The target is ScpB from Desulfurobacteriaceae, a subunit of the SMC-Scp complex that organizes bacterial chromosomes. Its site spans several helices and a loop, with both hydrophobic and charged side chains.

Target sequence: MSSVKRAVEAAVFLSQEPVSEKVLSERLGFDIEEVKKSLEELLKEYSGRGIVLKKVAGGYRFFTAPDLSDTLRSFVEDRPVKLSRHLLEVLAIIAYHQPITKKDIARIRGQNPDGAIKSLLEKGLIEVAGRANTPGRPKLYRTTDAFLYHFGLNSIKELPEISLEEDLNEQS

The binder is an antibody Fv, numbered sequentially along each chain.

Starting sequences: VH: QVQLQQSDAELVKPGASVKISCKASGYTFTSFAIHWAKQKPEQGLEWIGYIEPGDGSTKYNEKFKGKATLTADKSSSTAYMQLNSLTSEDSAVYFCKRRDGPHWGQGTTLTVSS VL: DIQMTQSPASLSVSVGETVTITCRASENNLLLLAWYQQKQGKSPQLLVYAAIIRLDGVPSRFSGSGSGTQYSLKINSLQSEDFGSYYCQHGMKGASTFGGGTRLEIK

Backbone model:
Amino acid sequence: MSSVKRAVEAAVFLSQEPVSEKVLSERLGFDIEEVKKSLEELLKEYSGRGIVLKKVAGGYRFFTAPDLSDTLRSFVEDRPVKLSRHLLEVLAIIAYHQPITKKDIARIRGQNPDGAIKSLLEKGLIEVAGRANTPGRPKLYRTTDAFLYHFGLNSIKELPEISLEEDLNEQS
Amino acid sequence: QVQLQQSDAELVKPGASVKISCKASGYTFTSFAIHWAKQKPEQGLEWIGYIEPGDGSTKYNEKFKGKATLTADKSSSTAYMQLNSLTSEDSAVYFCKRRDGPHWGQGTTLTVSS
Amino acid sequence: DIQMTQSPASLSVSVGETVTITCRASENNLLLLAWYQQKQGKSPQLLVYAAIIRLDGVPSRFSGSGSGTQYSLKINSLQSEDFGSYYCQHGMKGASTFGGGTRLEIK
Repeated sequence: MSSVKRAVEAAVFLSQEPVSEKVLSERLGFDIEEVKKSLEELLKEYSGRGIVLKKVAGGYRFFTAPDLSDTLRSFVEDRPVKLSRHLLEVLAIIAYHQPITKKDIARIRGQNPDGAIKSLLEKGLIEVAGRANTPGRPKLYRTTDAFLYHFGLNSIKELPEISLEEDLNEQS
Repeated sequence: QVQLQQSDAELVKPGASVKISCKASGYTFTSFAIHWAKQKPEQGLEWIGYIEPGDGSTKYNEKFKGKATLTADKSSSTAYMQLNSLTSEDSAVYFCKRRDGPHWGQGTTLTVSS
Repeated sequence: DIQMTQSPASLSVSVGETVTITCRASENNLLLLAWYQQKQGKSPQLLVYAAIIRLDGVPSRFSGSGSGTQYSLKINSLQSEDFGSYYCQHGMKGASTFGGGTRLEIK
């Protein structure tokens, strides 16, 4: 394993938030292409392990493997989650209506969600799930496996079964 | 439109069993859990348990283990709750519902009378 | 198992007053907390889900709030149709628990 790759691995592990290729390059003093290559290798090497590397919000972060959520729940059951009310409201909307665009979050919330989306992305609780097949191709957001772990859920199916009015269009 | 239609009121004797039905329509029956709740006159709601119609898995409130048995029939989109060894304490209105969603059955009144 | 404590058990209030009903849960998971209204002889009707999100069609005078283990339903400027019973419900890992209920009566 190269000295660059070892340092990148340690830096991502040390970080509590997603860390970008640029930040890694600048703060560690490595060539950006060597950092990118190291991250590509680490992504592959950590697949299928108890911890995995994921690209979220334009940066990289380690997470526990999603299939271990049940096994690990009791280990962290006494860890309180503290998110601001604004973050919790936006997170709840995403959790119940995912995949969802920023425009639709704003419509349901009645307020601009940009700051909350940025913070939730940085915390690894949501991710970009793709882009809508509508003009402008806006980003779609969804919750992550870290969200499930953080809220003690085995799957998204454990959330209440709330339907939007659009989801009821089959009734005609 | 999502609809949960429950069976009619029942009048039964102590010691008997009863089976209450909850017919679902307007959605994919196997995609959502069906929960059951008990409400005694002038009292609050008690959660009994749920069934996942897709695979038949259940979970019960400890208070109702042995009292209630939850089943589902995918072909008729109907959930059932059987209550055994009835006593006057089982006299109540029973509701089926999709988990914390807006859709409740209309309620089935059970009267256990000697 | 989730323990739920709902207060007050009853309130006698006038039309136009503001009411706050509280629900304390043993676990901190707002995503699974709901508020219901039940009129006499009817099934409960959902008002608020995820502790804070008002269901479409529910009047804006209803609002849910909460964090940690304490959750509230606030009814601003009560209307005559708002009298009835209110319940919180908290589900965790598939299990579900109701609060004891709050009877809201006209003064």

All structures and binding effects here are computed rather than measured, and may be mistaken. Each mutant is compared with the parent, the best design so far.

Changing heavy aspartate 100 to tyrosine, light leucine 32 to arginine and light alanine 50 to asparagine should weaken binding. In the parent, light Leu32 rests against target Leu159 and Pro160, light Ala50 meets target Tyr96, and heavy Asp100 grazes target Ile162. Polar groups may suit the hydrophobic light-chain contacts poorly, but the mutant has no reliable pose to confirm this. The parent stays.

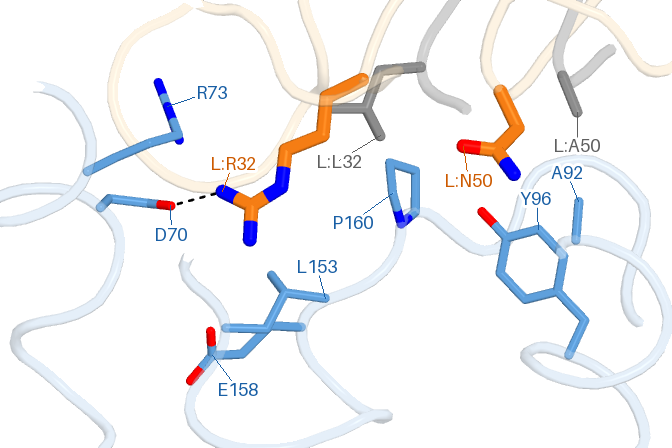
Light leucine 32 to arginine and alanine 50 to asparagine are shown near target Tyr96 and Pro160, with old side chains gray, new ones orange and target residues blue. Throughout, dashed lines are the polar contacts of just the one model drawn; the text goes by what most predictions agree on, which may be fewer bonds.

If we change heavy aspartate 100 to glycine, light isoleucine 52 to leucine and light glycine 94 to phenylalanine, predicted binding becomes much tighter. The pose shifts, and light Leu52 keeps the contact with target Glu89 while adding Leu88. Heavy Gly100 brushes target Glu161, which gains a salt bridge to heavy Arg99; removing the aspartate may ease repulsion there. Light Phe94 finds no steady partner. No change can be credited alone, and all three enter the new parent.

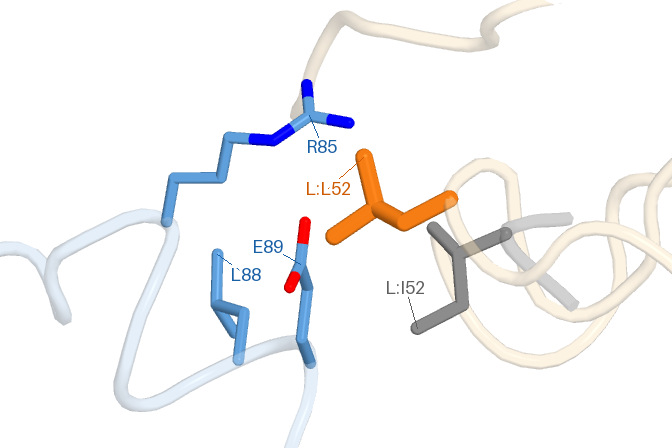
Light isoleucine 52 to leucine is shown near target Arg85, Leu88 and Glu89, with the old binder laid onto the new pose.

The short version for light tyrosine 49 to valine: likely much worse binding. This framework tyrosine lies against target Tyr96 and Ile162 and hydrogen-bonds to His97. Valine has neither the ring nor the hydroxyl, which probably explains why no dependable pose emerges. Tyrosine stays.

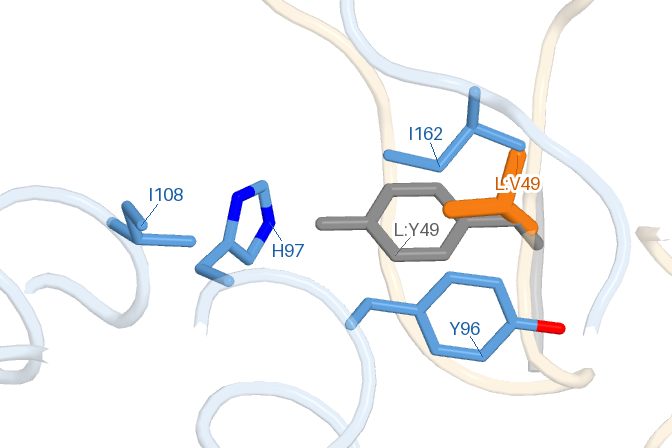
Light tyrosine 49 to valine is shown near target Tyr96, His97 and Ile162, with the mutant laid onto the parent's pose.

Of the parent and the mutant changing light leucine 55 to isoleucine, neither is predicted to bind clearly better. Neither side chain holds the target steadily. Contacts from light Glu27 to target Pro66 and light Met92 to target Leu153 disappear at little apparent cost. Leucine stays.

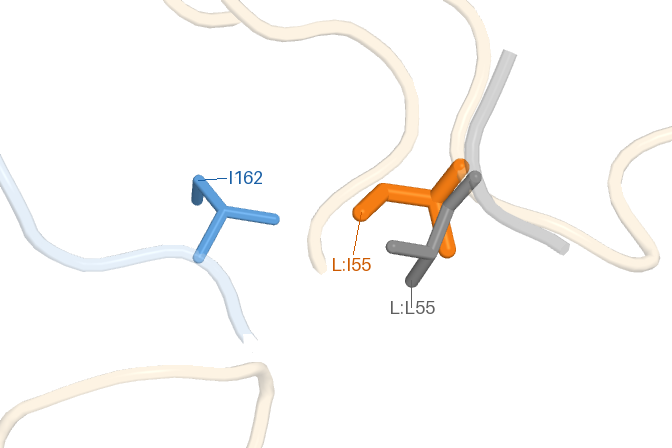
Light leucine 55 to isoleucine is shown with target Ile162.

Against the parent, changing light glutamate 27 to phenylalanine and light asparagine 28 to isoleucine likely wins on binding. The pose moves: where Glu27 met target Pro66, Phe27 lies against target Arg73, whose flat, charged end can suit an aromatic ring. Light position 28 remains without a steady contact, and light Leu30 slips from target Leu88. Both changes are carried forward, their contributions unseparated.

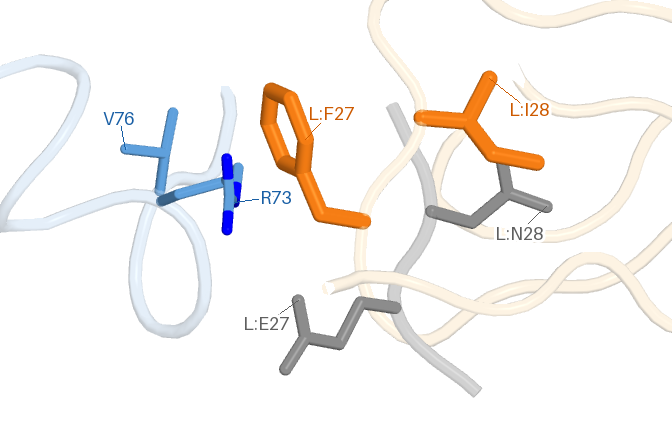
Light glutamate 27 to phenylalanine and asparagine 28 to isoleucine are shown near target Arg73 and Val76, with the old binder laid onto the new pose.

Under the light-chain changes leucine 30 to glutamate, leucine 31 to valine and tyrosine 49 to asparagine, computed affinity falls sharply. In the parent, Leu30 only skims target Leu88, but Leu31 nestles among target Ala92, Phe147, Phe151 and Leu159. Valine may underfill that pocket, though losing Tyr49 could alone explain the lack of a credible pose. The parent stays.

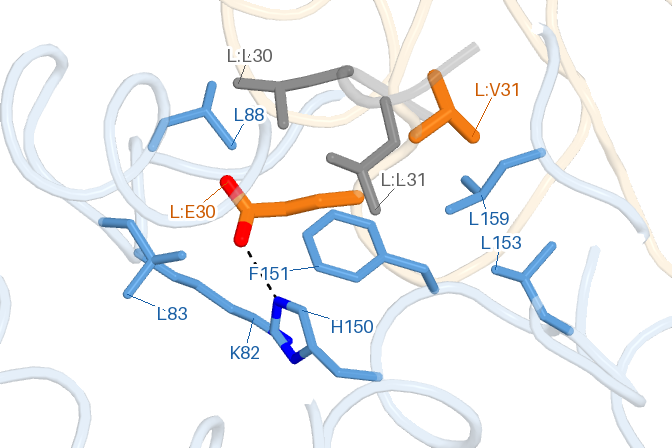
Light leucine 31 to valine and leucine 30 to glutamate are shown near target Leu88, Phe151 and Leu159.

Changing light leucine 55 to isoleucine, now in the newer parent, should leave binding about the same. Both isomers just graze target Ile162, so their branching probably matters little. Leucine is retained.

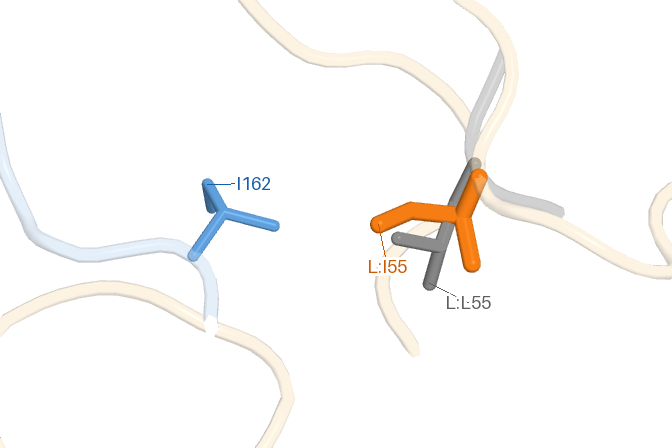
Light leucine 55 to isoleucine is shown beside target Ile162.

If we change heavy glycine 100 to serine and light leucine 52 to asparagine, we expect far looser binding. Heavy Gly100 skirts target Pro160 and Glu161, while light Leu52 leans on target Arg85 and Glu89. Serine may crowd the loop, or asparagine may fit poorly against the carbon stems of those charged residues. Without a trustworthy pose, the cause remains open. Neither change is kept.

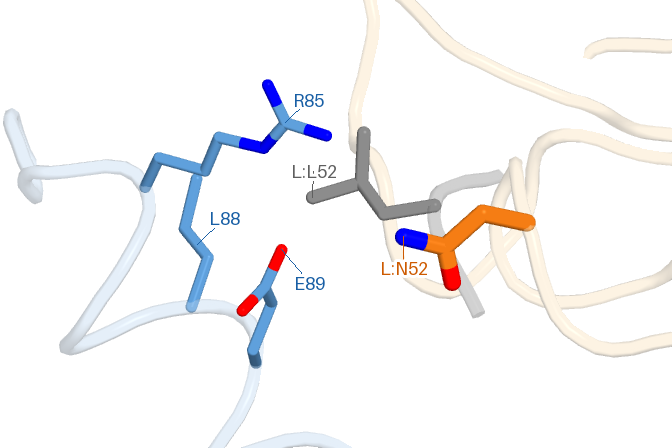
Light leucine 52 to asparagine is shown near target Arg85, Leu88 and Glu89.

In short, changing light phenylalanine 27 to valine, light tyrosine 49 to aspartate and light isoleucine 53 to lysine likely makes binding much worse. The rings that met target Arg73 and Tyr96 are gone, and lysine replaces a side chain seated against target Glu89, Ala92 and Ile93. Charges on a largely hydrophobic face are a plausible cause, but no reliable pose is found. The parent stays.

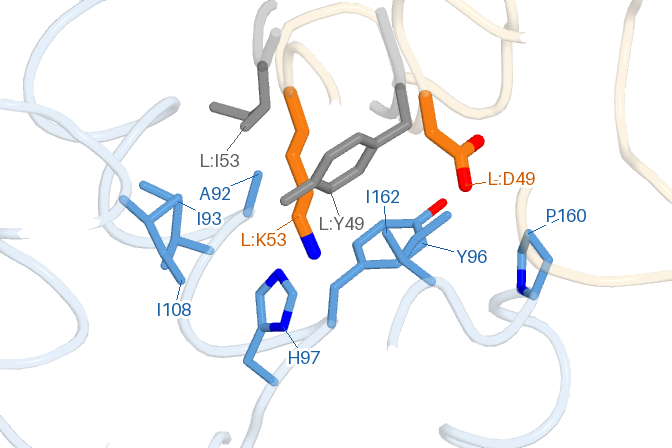
Light tyrosine 49 to aspartate and isoleucine 53 to lysine are shown near target Ile93, Tyr96 and His97, with the mutant laid onto the parent's pose.

Between the parent and the mutant changing heavy phenylalanine 32 to aspartate, the better predicted binder is the mutant. Heavy Phe32 lay against target Glu161, whereas Asp32 makes no lasting contact. The pose shifts, heavy Arg98 forms a salt bridge with that glutamate, and light Leu30 regains target Leu88. The benefit therefore seems indirect, perhaps because removing the ring lets the arginine approach. This mutant becomes the parent.

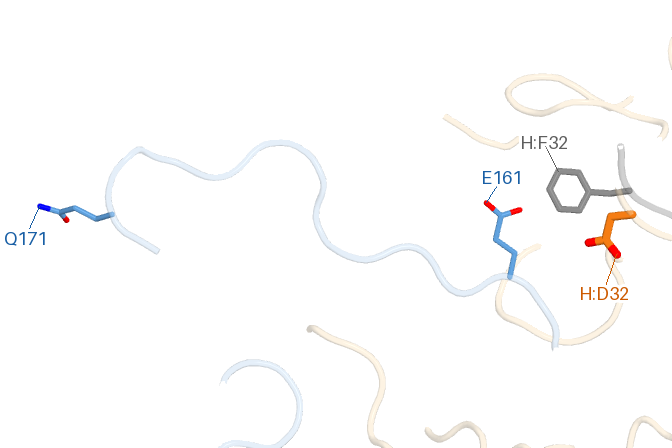
Heavy phenylalanine 32 to aspartate is shown with target Glu161 and Gln171.

Against the parent, changing heavy proline 102 to valine and light glycine 91 to serine likely ties on binding. Heavy Val102 settles against target Ile162, which proline only brushed, and heavy Arg99 gains a hydrogen bond to the backbone of target Glu158. Light position 91 has no steady partner either way. The contacts do not explain why no gain follows. The parent stays.

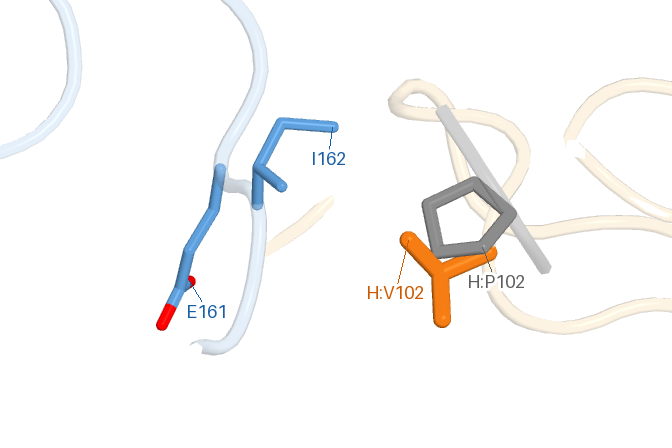
Heavy proline 102 to valine is shown near target Glu161 and Ile162.

Under the light-chain changes glycine 91 to serine and lysine 93 to asparagine, predicted affinity holds steady. Lys93 formed a salt bridge with target Asp70 and touched Glu158; Asn93 instead hydrogen-bonds to target Arg73. Light Phe94 picks up target Glu158, light Leu30 loses target Leu88, and Ser91 again makes no steady contact. The exchanges may roughly cancel, and neither change is adopted.

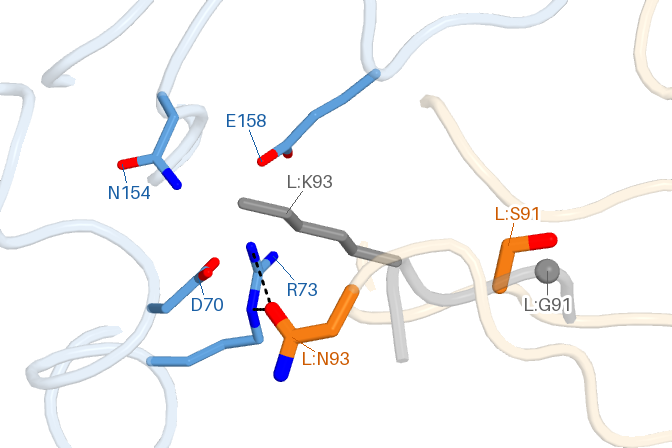
Light lysine 93 to asparagine and glycine 91 to serine are shown near target Asp70, Arg73 and Glu158.

The mutant changing light isoleucine 53 to valine should bind about as well as the parent. The shorter side chain keeps target Ile93 but gives up Glu89 and Ala92, while light Leu30 leaves target Leu88. A smaller hydrophobic group seems sufficient here, but isoleucine stays.

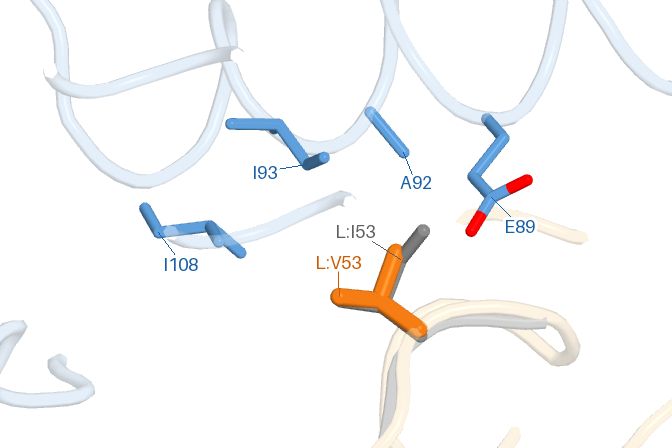
Light isoleucine 53 to valine is shown near target Glu89, Ala92 and Ile93.

If we change heavy arginine 98 to isoleucine, light phenylalanine 27 to aspartate and light tyrosine 49 to serine, modelled binding becomes far looser. Light Phe27 has no steady contact in this parent, but isoleucine cannot replace the salt bridge to target Glu161, and serine cannot span target Tyr96, His97 and Ile162. Either loss could explain the absence of a convincing pose. The parent stays.

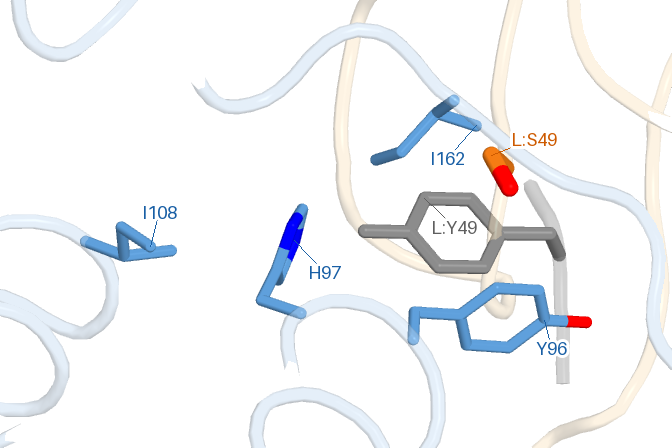
Light tyrosine 49 to serine is shown near target Tyr96, His97 and Ile162.

The best design carries heavy Asp32 and Gly100 with light Phe27, Ile28, Leu52 and Phe94. It has a confidently modelled interface and is predicted to bind far better than the starting design.

Final sequences: VH: QVQLQQSDAELVKPGASVKISCKASGYTFTSDAIHWAKQKPEQGLEWIGYIEPGDGSTKYNEKFKGKATLTADKSSSTAYMQLNSLTSEDSAVYFCKRRGGPHWGQGTTLTVSS VL: DIQMTQSPASLSVSVGETVTITCRASFINLLLLAWYQQKQGKSPQLLVYAALIRLDGVPSRFSGSGSGTQYSLKINSLQSEDFGSYYCQHGMKFASTFGGGTRLEIK

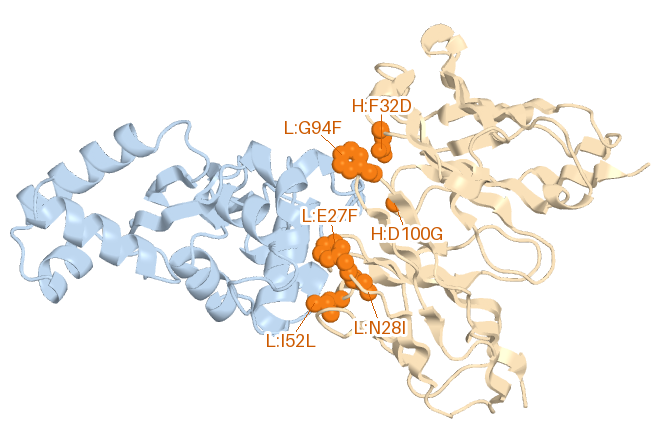
The final complex is shown with the target pale blue, the binder pale orange and the side chains that differ from the start as orange spheres.

For this target, the predictions favor a hydrophobic core supplied by the light chain. Tyr49 has the clearest support, offering a ring to target Tyr96 and Ile162 and a hydrogen bond to His97. Light Leu31 fills the pocket by target Phe147 and Phe151, flanked by light Leu32 and Ala50. Light Leu52 and either isoleucine or valine at light 53 cover the target helix from Arg85 to Ile93.

Around that core, the models favor heavy Arg98 facing target Glu161, with aspartate over phenylalanine at heavy 32 and, less certainly, glycine at heavy 100. Light 93 appears to accept lysine or asparagine. The predictions argue against replacing light Tyr49 with a smaller residue and, on the weaker evidence of combined changes, against polar or charged side chains within the core.